The starting design is a 90-residue minibinder that rests its first and third helices against a prophage protein from Roseobacteraceae.

Target: MNEKMNDPSHRAYQVYALLRCAMLAEENETSGVDWTGTATVLGLAGELMASVIDSIELNEKAAQKEAA

Starting design: SMIIGIAVFWIELLKKYFASAFAKLAKKGADPGEMRRLAREARRQLDKLAEEAKGAKTARELKRVFRAVQRVFRKHQNTVDERRRELAAQ

A model of the two together, with the target as the first chain:
Amino acid sequence: MNEKMNDPSHRAYQVYALLRCAMLAEENETSGVDWTGTATVLGLAGELMASVIDSIELNEKAAQKEAA
Amino acid sequence: SMIIGIAVFWIELLKKYFASAFAKLAKKGADPGEMRRLAREARRQLDKLAEEAKGAKTARELKRVFRAVQRVFRKHQNTVDERRRELAAQ
Repeated sequence: MNEKMNDPSHRAYQVYALLRCAMLAEENETSGVDWTGTATVLGLAGELMASVIDSIELNEKAAQKEAA
Repeated sequence: SMIIGIAVFWIELLKKYFASAFAKLAKKGADPGEMRRLAREARRQLDKLAEEAKGAKTARELKRVFRAVQRVFRKHQNTVDERRRELAAQ
């Protein structure tokens, strides 16, 4: 597995990219089509962010153990 | 701080999304006053959580705020989806 792909900072940039796409989609809604794509992308971004935060928390706990 | 910045950005987009979603429901026939009230409630909850995210000092604190945002998102999205179904049934 690529270490760069698993780095919390890299995954955070991926979330940011998804959020930028969601912003553009919301601002450029041409309507007439009832679609839920923005909610789906915002939900996915949230799930990825939860993963990033979990990884950071685990790293904090591991560092505390090493210092002990 | 980059993680907090992205989380705050996510919350800001959720506020804009719900404002738009409830406005569209009003255009489709839902009560405009009720839709405005729901949008204001979502915004108030999300504003509070954005401030809590900015003040988070540990990953655990940020995770707690993040879980609350997910709950607020799910609750209001369920309301949006329910109202869509009600309008489609008319």

Binder helix 1 lays I3, I6, F9, W10, L13 and Y17 along a largely nonpolar surface that includes target Y16, L19, M23, L42 and M49. Helix 3 covers target I53 and makes salt bridges to target D34, D54 and E57. All structures and binding changes here are computed predictions, not measurements. Mutations are always in the binder, and target residues are marked as such.

## Round 1: A23->G

Problem: A23, in helix 1, has no lasting contact with the target. Label A23->G as a predicted gain, loss or neutral for binding.

Solution: Neutral. Glycine makes no contact either, so the missing methyl probably matters little, although salt bridges shift elsewhere. The starting design remains the current lead.

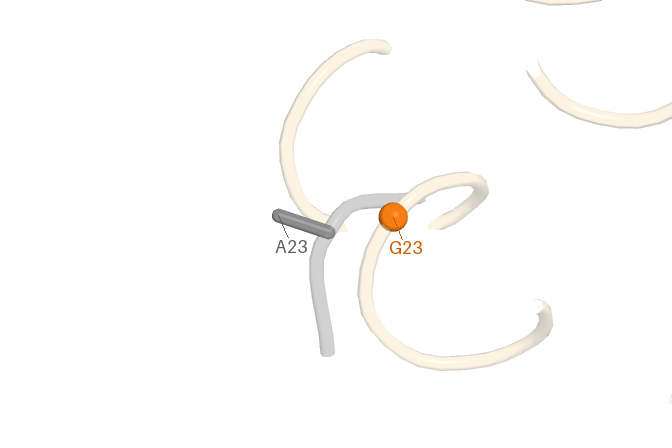
A23->G, with old in gray and new in orange; target residues, blue in close-ups, are too distant to appear here. Only one of the repeated predictions is pictured each time, with dashes for its possible hydrogen bonds; the text counts only contacts that most of the models share.

## Round 2: R84->Q

Problem: R84, in helix 3, forms a salt bridge with target D34. Is R84->Q expected to increase affinity?

Solution: No; no change is expected, and we keep arginine. Glutamine loses the bridge, which suggests that this charge pair contributes little.

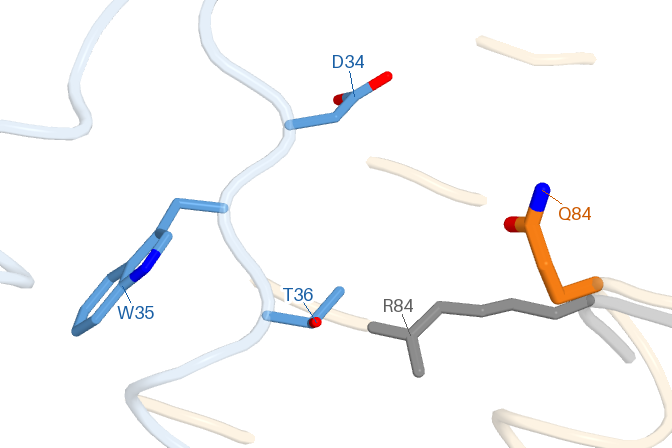
R84->Q beside target D34, W35 and T36.

## Round 3: I6->V/L14->I

Problem: In helix 1, I6 touches target A12, V15, Y16 and M49, while L14 meets target L42. Is I6->V/L14->I predicted to bind more strongly?

Solution: Yes, it appears to, and it becomes the current lead. V6 keeps those neighbors except target V15, and I14 still meets target L42. Elsewhere, A59 reaches target I53 and Q70 hydrogen-bonds to the backbone of target G46, while R84 loses its bridge. The helices may settle better, but we cannot credit either mutation alone.

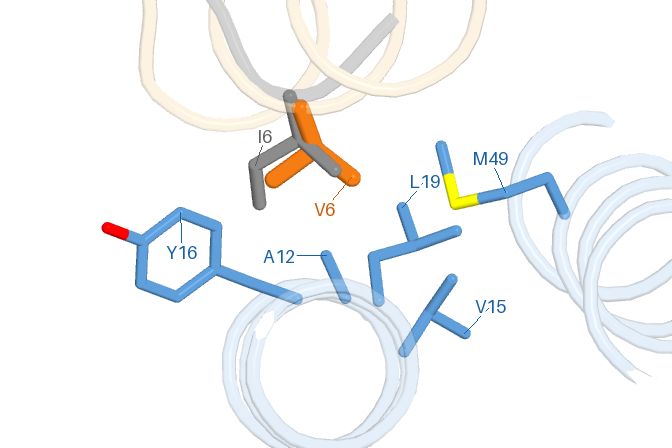
I6->V among target A12, V15, Y16, L19 and M49.

## Round 4: Y17->E

Problem: Y17, in helix 1, lies against target T38, A39 and L42. Should we expect Y17->E to boost binding?

Solution: No, expect no change; tyrosine stays. Glutamate still touches target T38 and L42, perhaps enough to hold its place despite the like charge of target E26 nearby.

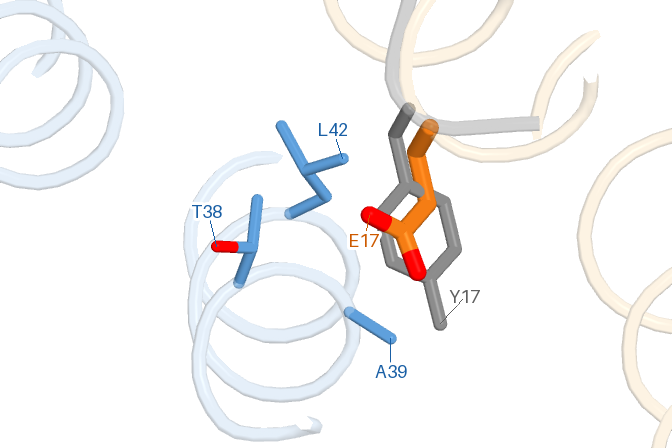
Y17->E beside target T38, A39 and L42.

## Round 5: I3->V

Problem: In the current lead, I3, early in helix 1, leans on target I56. What's the likely effect of I3->V?

Solution: Likely no real change, so I3 is retained. Valine touches target M49 and I56, and a slightly smaller branched side chain apparently does the same job.

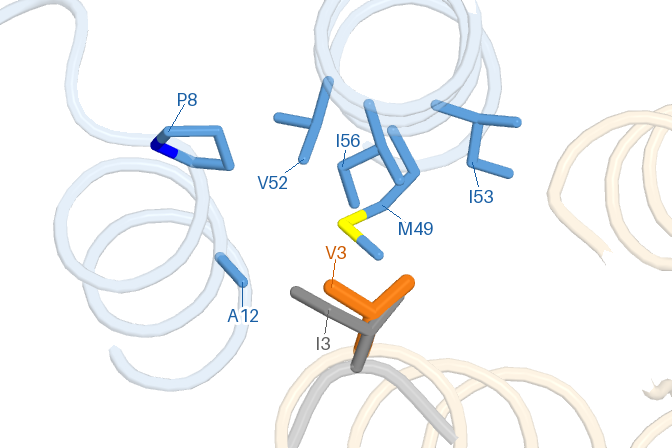
I3->V with target residues including M49, V52, I53 and I56.

## Round 6: V6->N/F66->E

Problem: V6 contacts target A12, Y16 and M49, and F66, in helix 3, covers target M49 and I53. Does V6->N/F66->E improve predicted binding?

Solution: No, it makes it far worse, and the pair is dropped. The variant cannot be placed reliably, so its contacts are unknown. Burying an amide and a charge against nonpolar surface probably costs too much lost hydration, though we cannot separate their effects.

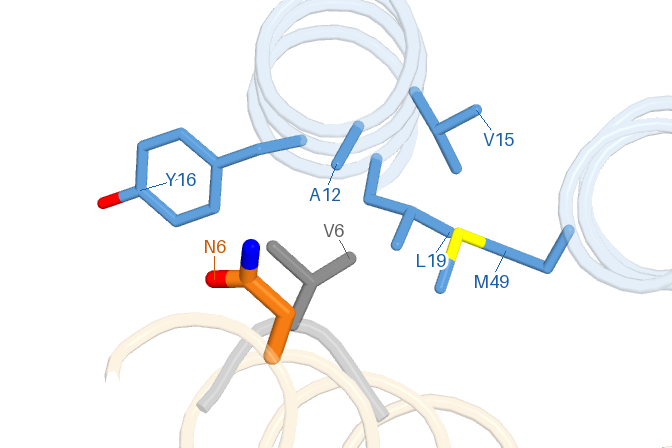
V6->N, overlaid on the earlier design's pose, with target A12, V15, Y16, L19 and M49.

## Round 7: K63->F

Problem: K63, in helix 3, rests on target I53 and makes salt bridges to target D54 and E57. Is K63->F a predicted gain, a loss or neutral?

Solution: A loss, so lysine stays. The ring touches target A50 and I53 but cannot pair with the acids. That probably outweighs the new packing and the return of R84's bridge to target D34.

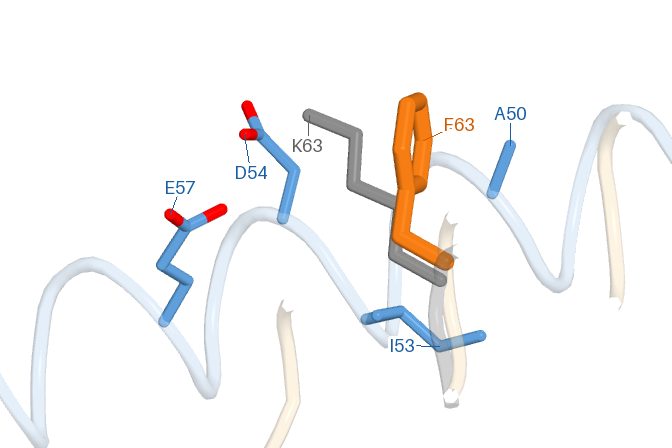
K63->F beside target A50, I53, D54 and E57.

## Round 8: F66->V

Problem: F66 sets its ring against target M49 and I53. Is F66->V expected to increase affinity?

Solution: Yes, an increase is expected, and this becomes the current lead. V66 touches only target I53, but W10 now reaches target M49, and I3 reaches target I53. Some contacts go, including V6 with target M49 and K63's bridge to target E57. A smaller side chain that is still nonpolar may let its neighbors seat better.

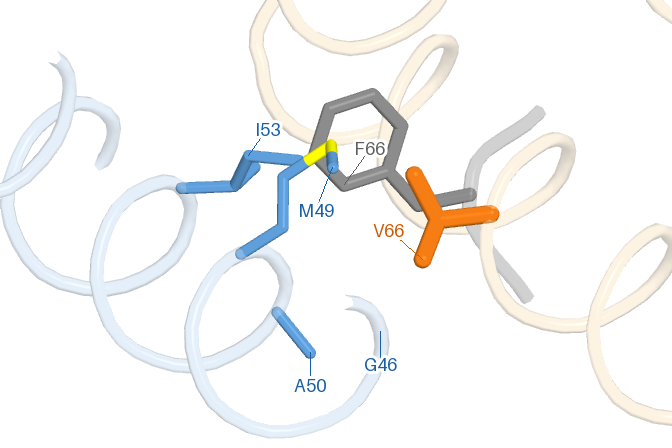
F66->V beside target G46, M49, A50 and I53.

## Round 9: V6->W/L13->V

Problem: V6 now touches target V15 and Y16, and L13, further along helix 1, meets target L19 and M23. Is V6->W/L13->V predicted to bind more strongly?

Solution: No, it is predicted to bind far more weakly, and is set aside. W6 contacts target A12 and Y16, and V13 adds target L42. Meanwhile F9 loses target R20, and Y17 loses target A39. The bulky indole may displace the helix, though the two mutations are confounded.

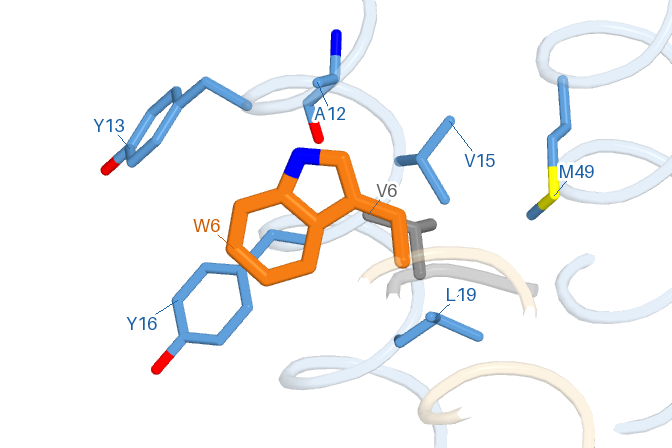
V6->W with target residues including A12, V15 and Y16.

## Round 10: R74->L

Problem: R74, in helix 3, has no consistent partner on the target. Should we expect R74->L to boost binding?

Solution: No, expect no change, and the current lead stands. Leucine finds no partner either, so it presumably buries nothing useful.

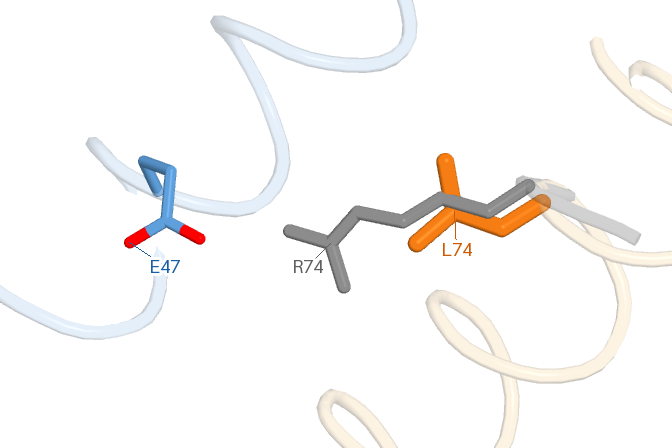
R74->L near target E47.

## Round 11: L13->V/K28->R

Problem: L13 sits against target L19 and M23, while K28, late in helix 1, only grazes target G32 and D34. What's the likely effect of L13->V/K28->R?

Solution: Likely no real change, and neither is kept. V13 trades target L19 for L42, and R28 forms a salt bridge with target D34. Unless the effects cancel, valine is tolerated here, which points toward W6 as the trouble in round 9.

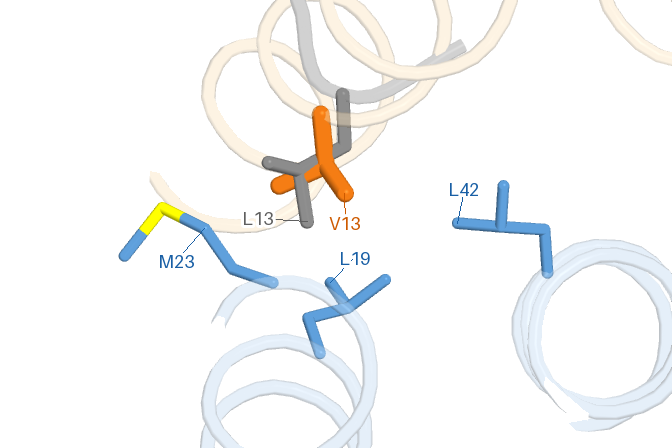
L13->V beside target L19, M23 and L42.

## Round 12: I14->T

Problem: I14 rests against target L42. Does I14->T improve predicted binding?

Solution: No, it's roughly neutral, and I14 stays. Threonine hardly reaches target L42, but L13 picks up that contact, which may compensate.

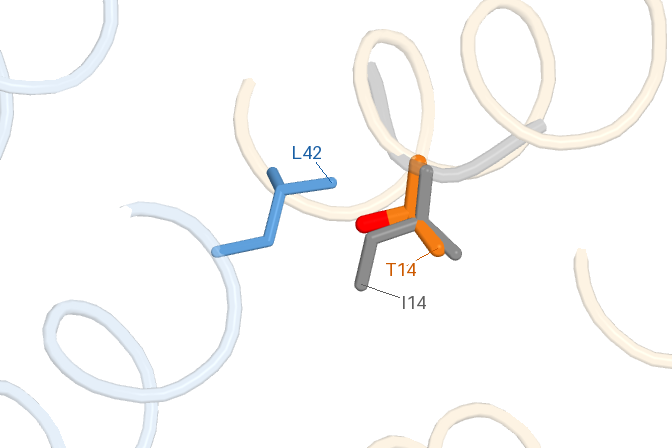
I14->T beside target L42.

## Round 13: I3->W/A7->V

Problem: I3 now nestles among target M49, V52, I53 and I56, and A7, a turn along, just brushes target M49. Label I3->W/A7->V as a predicted gain, loss or neutral.

Solution: A large loss, so both are discarded. W3 spreads onto target R11, A12 and V15 and leaves target I53, which V66 also loses; V6 loses target Y16. V7 remains a glancing contact. The added bulk may unseat the helices, though neither mutation is tested alone.

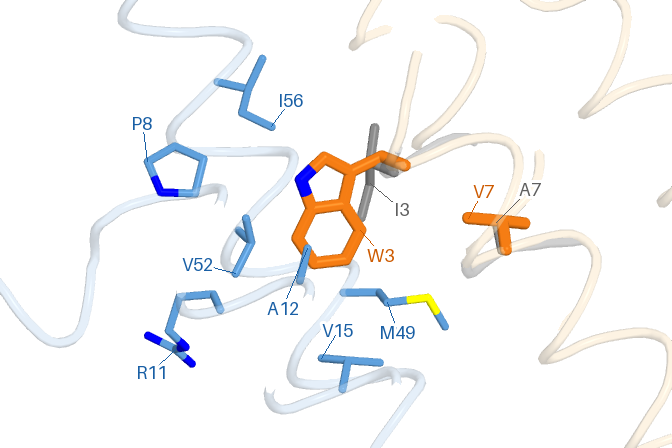
I3->W/A7->V with target residues including R11, A12, V15, M49, V52 and I56.

## Round 14: F9->R

Problem: F9, in helix 1, lies across target Y16, L19, R20 and M23. Is F9->R expected to increase affinity?

Solution: No; a decrease is expected, and F9 remains. Arginine holds only target M23. Its flexible, charged chain probably cannot replace the ring's broad nonpolar face, especially near the positive target R20.

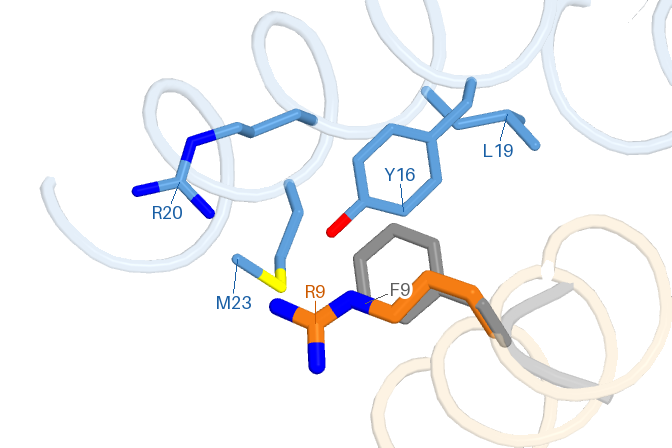
F9->R among target Y16, L19, R20 and M23.

## Round 15: R67->V

Problem: R67, in helix 3, makes a salt bridge with target E47. Is R67->V predicted to bind more strongly?

Solution: No, it appears comparable, and we keep R67. Valine makes no lasting contact. The lost bridge may be worth little because water competes for both charges.

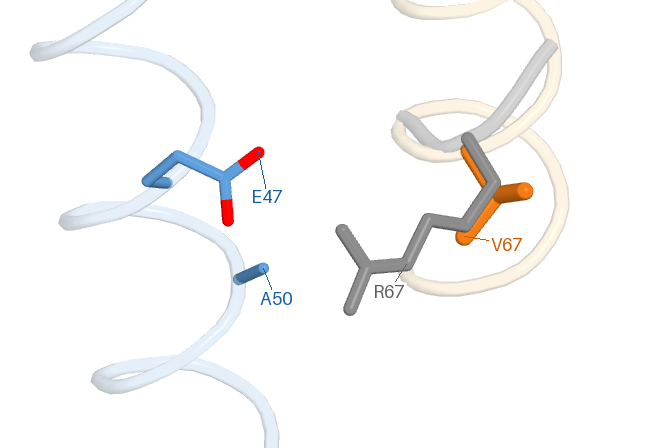
R67->V near target E47 and A50.

## Round 16: R74->F

Problem: R74 still has no regular contact with the target. Should we expect R74->F to boost binding?

Solution: No, expect no change; arginine stays. The ring merely skims target G43. As with leucine, the position seems too peripheral for a nonpolar group to help.

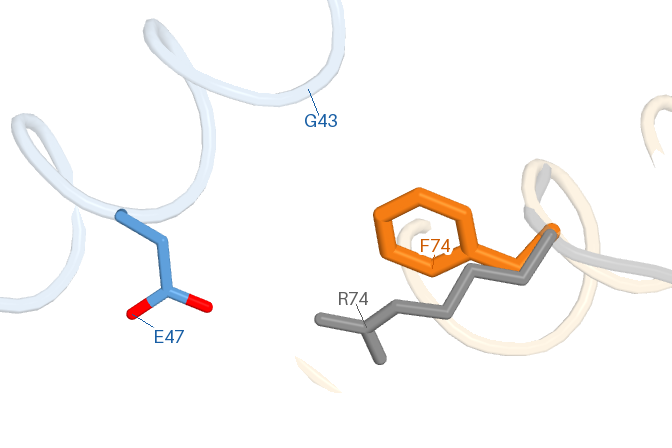
R74->F near target G43 and E47.

## Round 17: I3->F

Problem: I3 fits against target M49, V52, I53 and I56. What's the likely effect of I3->F?

Solution: Likely a loss in binding, so I3 is kept. The ring retains target V52 and I56 but exchanges target M49 and I53 for P8, S9 and A12. Together with the valine and tryptophan variants, this suggests a site shaped for compact, branched side chains.

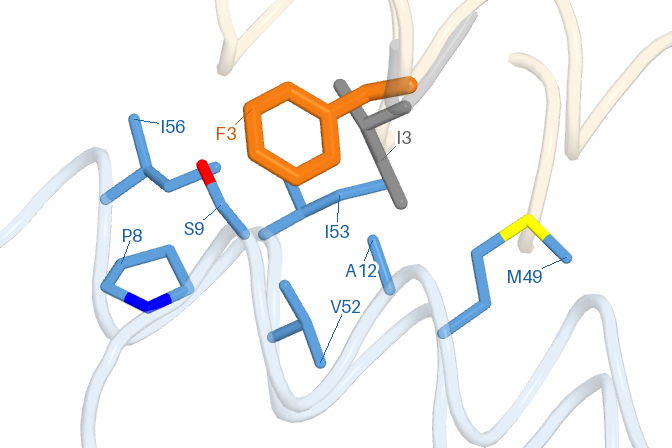
I3->F among target P8, S9, A12, M49, V52, I53 and I56.

## What the target wants

The best design comes from round 8 and carries I6->V/L14->I/F66->V. Its predicted binding is far better than the start's, and its interface is modelled with confidence.

Final design: SMIIGVAVFWIELIKKYFASAFAKLAKKGADPGEMRRLAREARRQLDKLAEEAKGAKTARELKRVVRAVQRVFRKHQNTVDERRRELAAQ

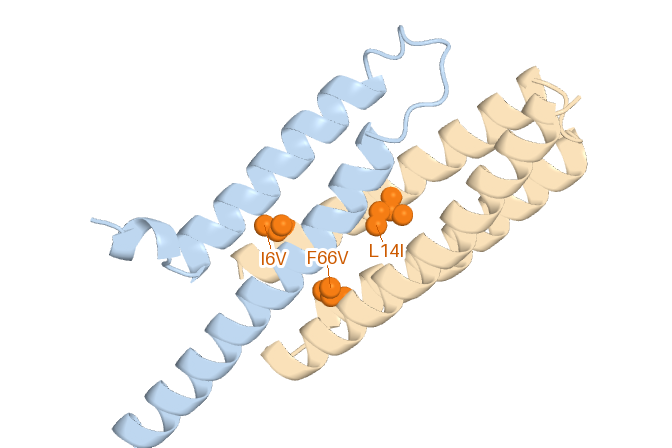
The final complex, with the target pale blue, the binder pale orange and the side chains of I6->V/L14->I/F66->V as orange spheres.

The predictions favor compact nonpolar side chains at binder positions 3, 6 and 66: isoleucine or valine at 3 beside target M49 and I56, valine at 66 on target I53, and valine at 6 against target Y16, though position 6 is only ever changed alongside another. They also favor phenylalanine at 9, spanning target Y16, L19, R20 and M23, and lysine at 63, paired with target D54. Binder W10, L62 and F73 add nonpolar contacts, and W10 hydrogen-bonds to the backbone of target L42, but their importance is untested.

Binder positions 14, 17, 23, 67, 74 and 84 tolerate the substitutions tried, so not every contact or salt bridge needs preserving. The predictions argue against aromatic bulk at 3 and probably 6, polar groups at 6 and 66 together, arginine in place of the ring at 9, and a ring in place of the charge at 63.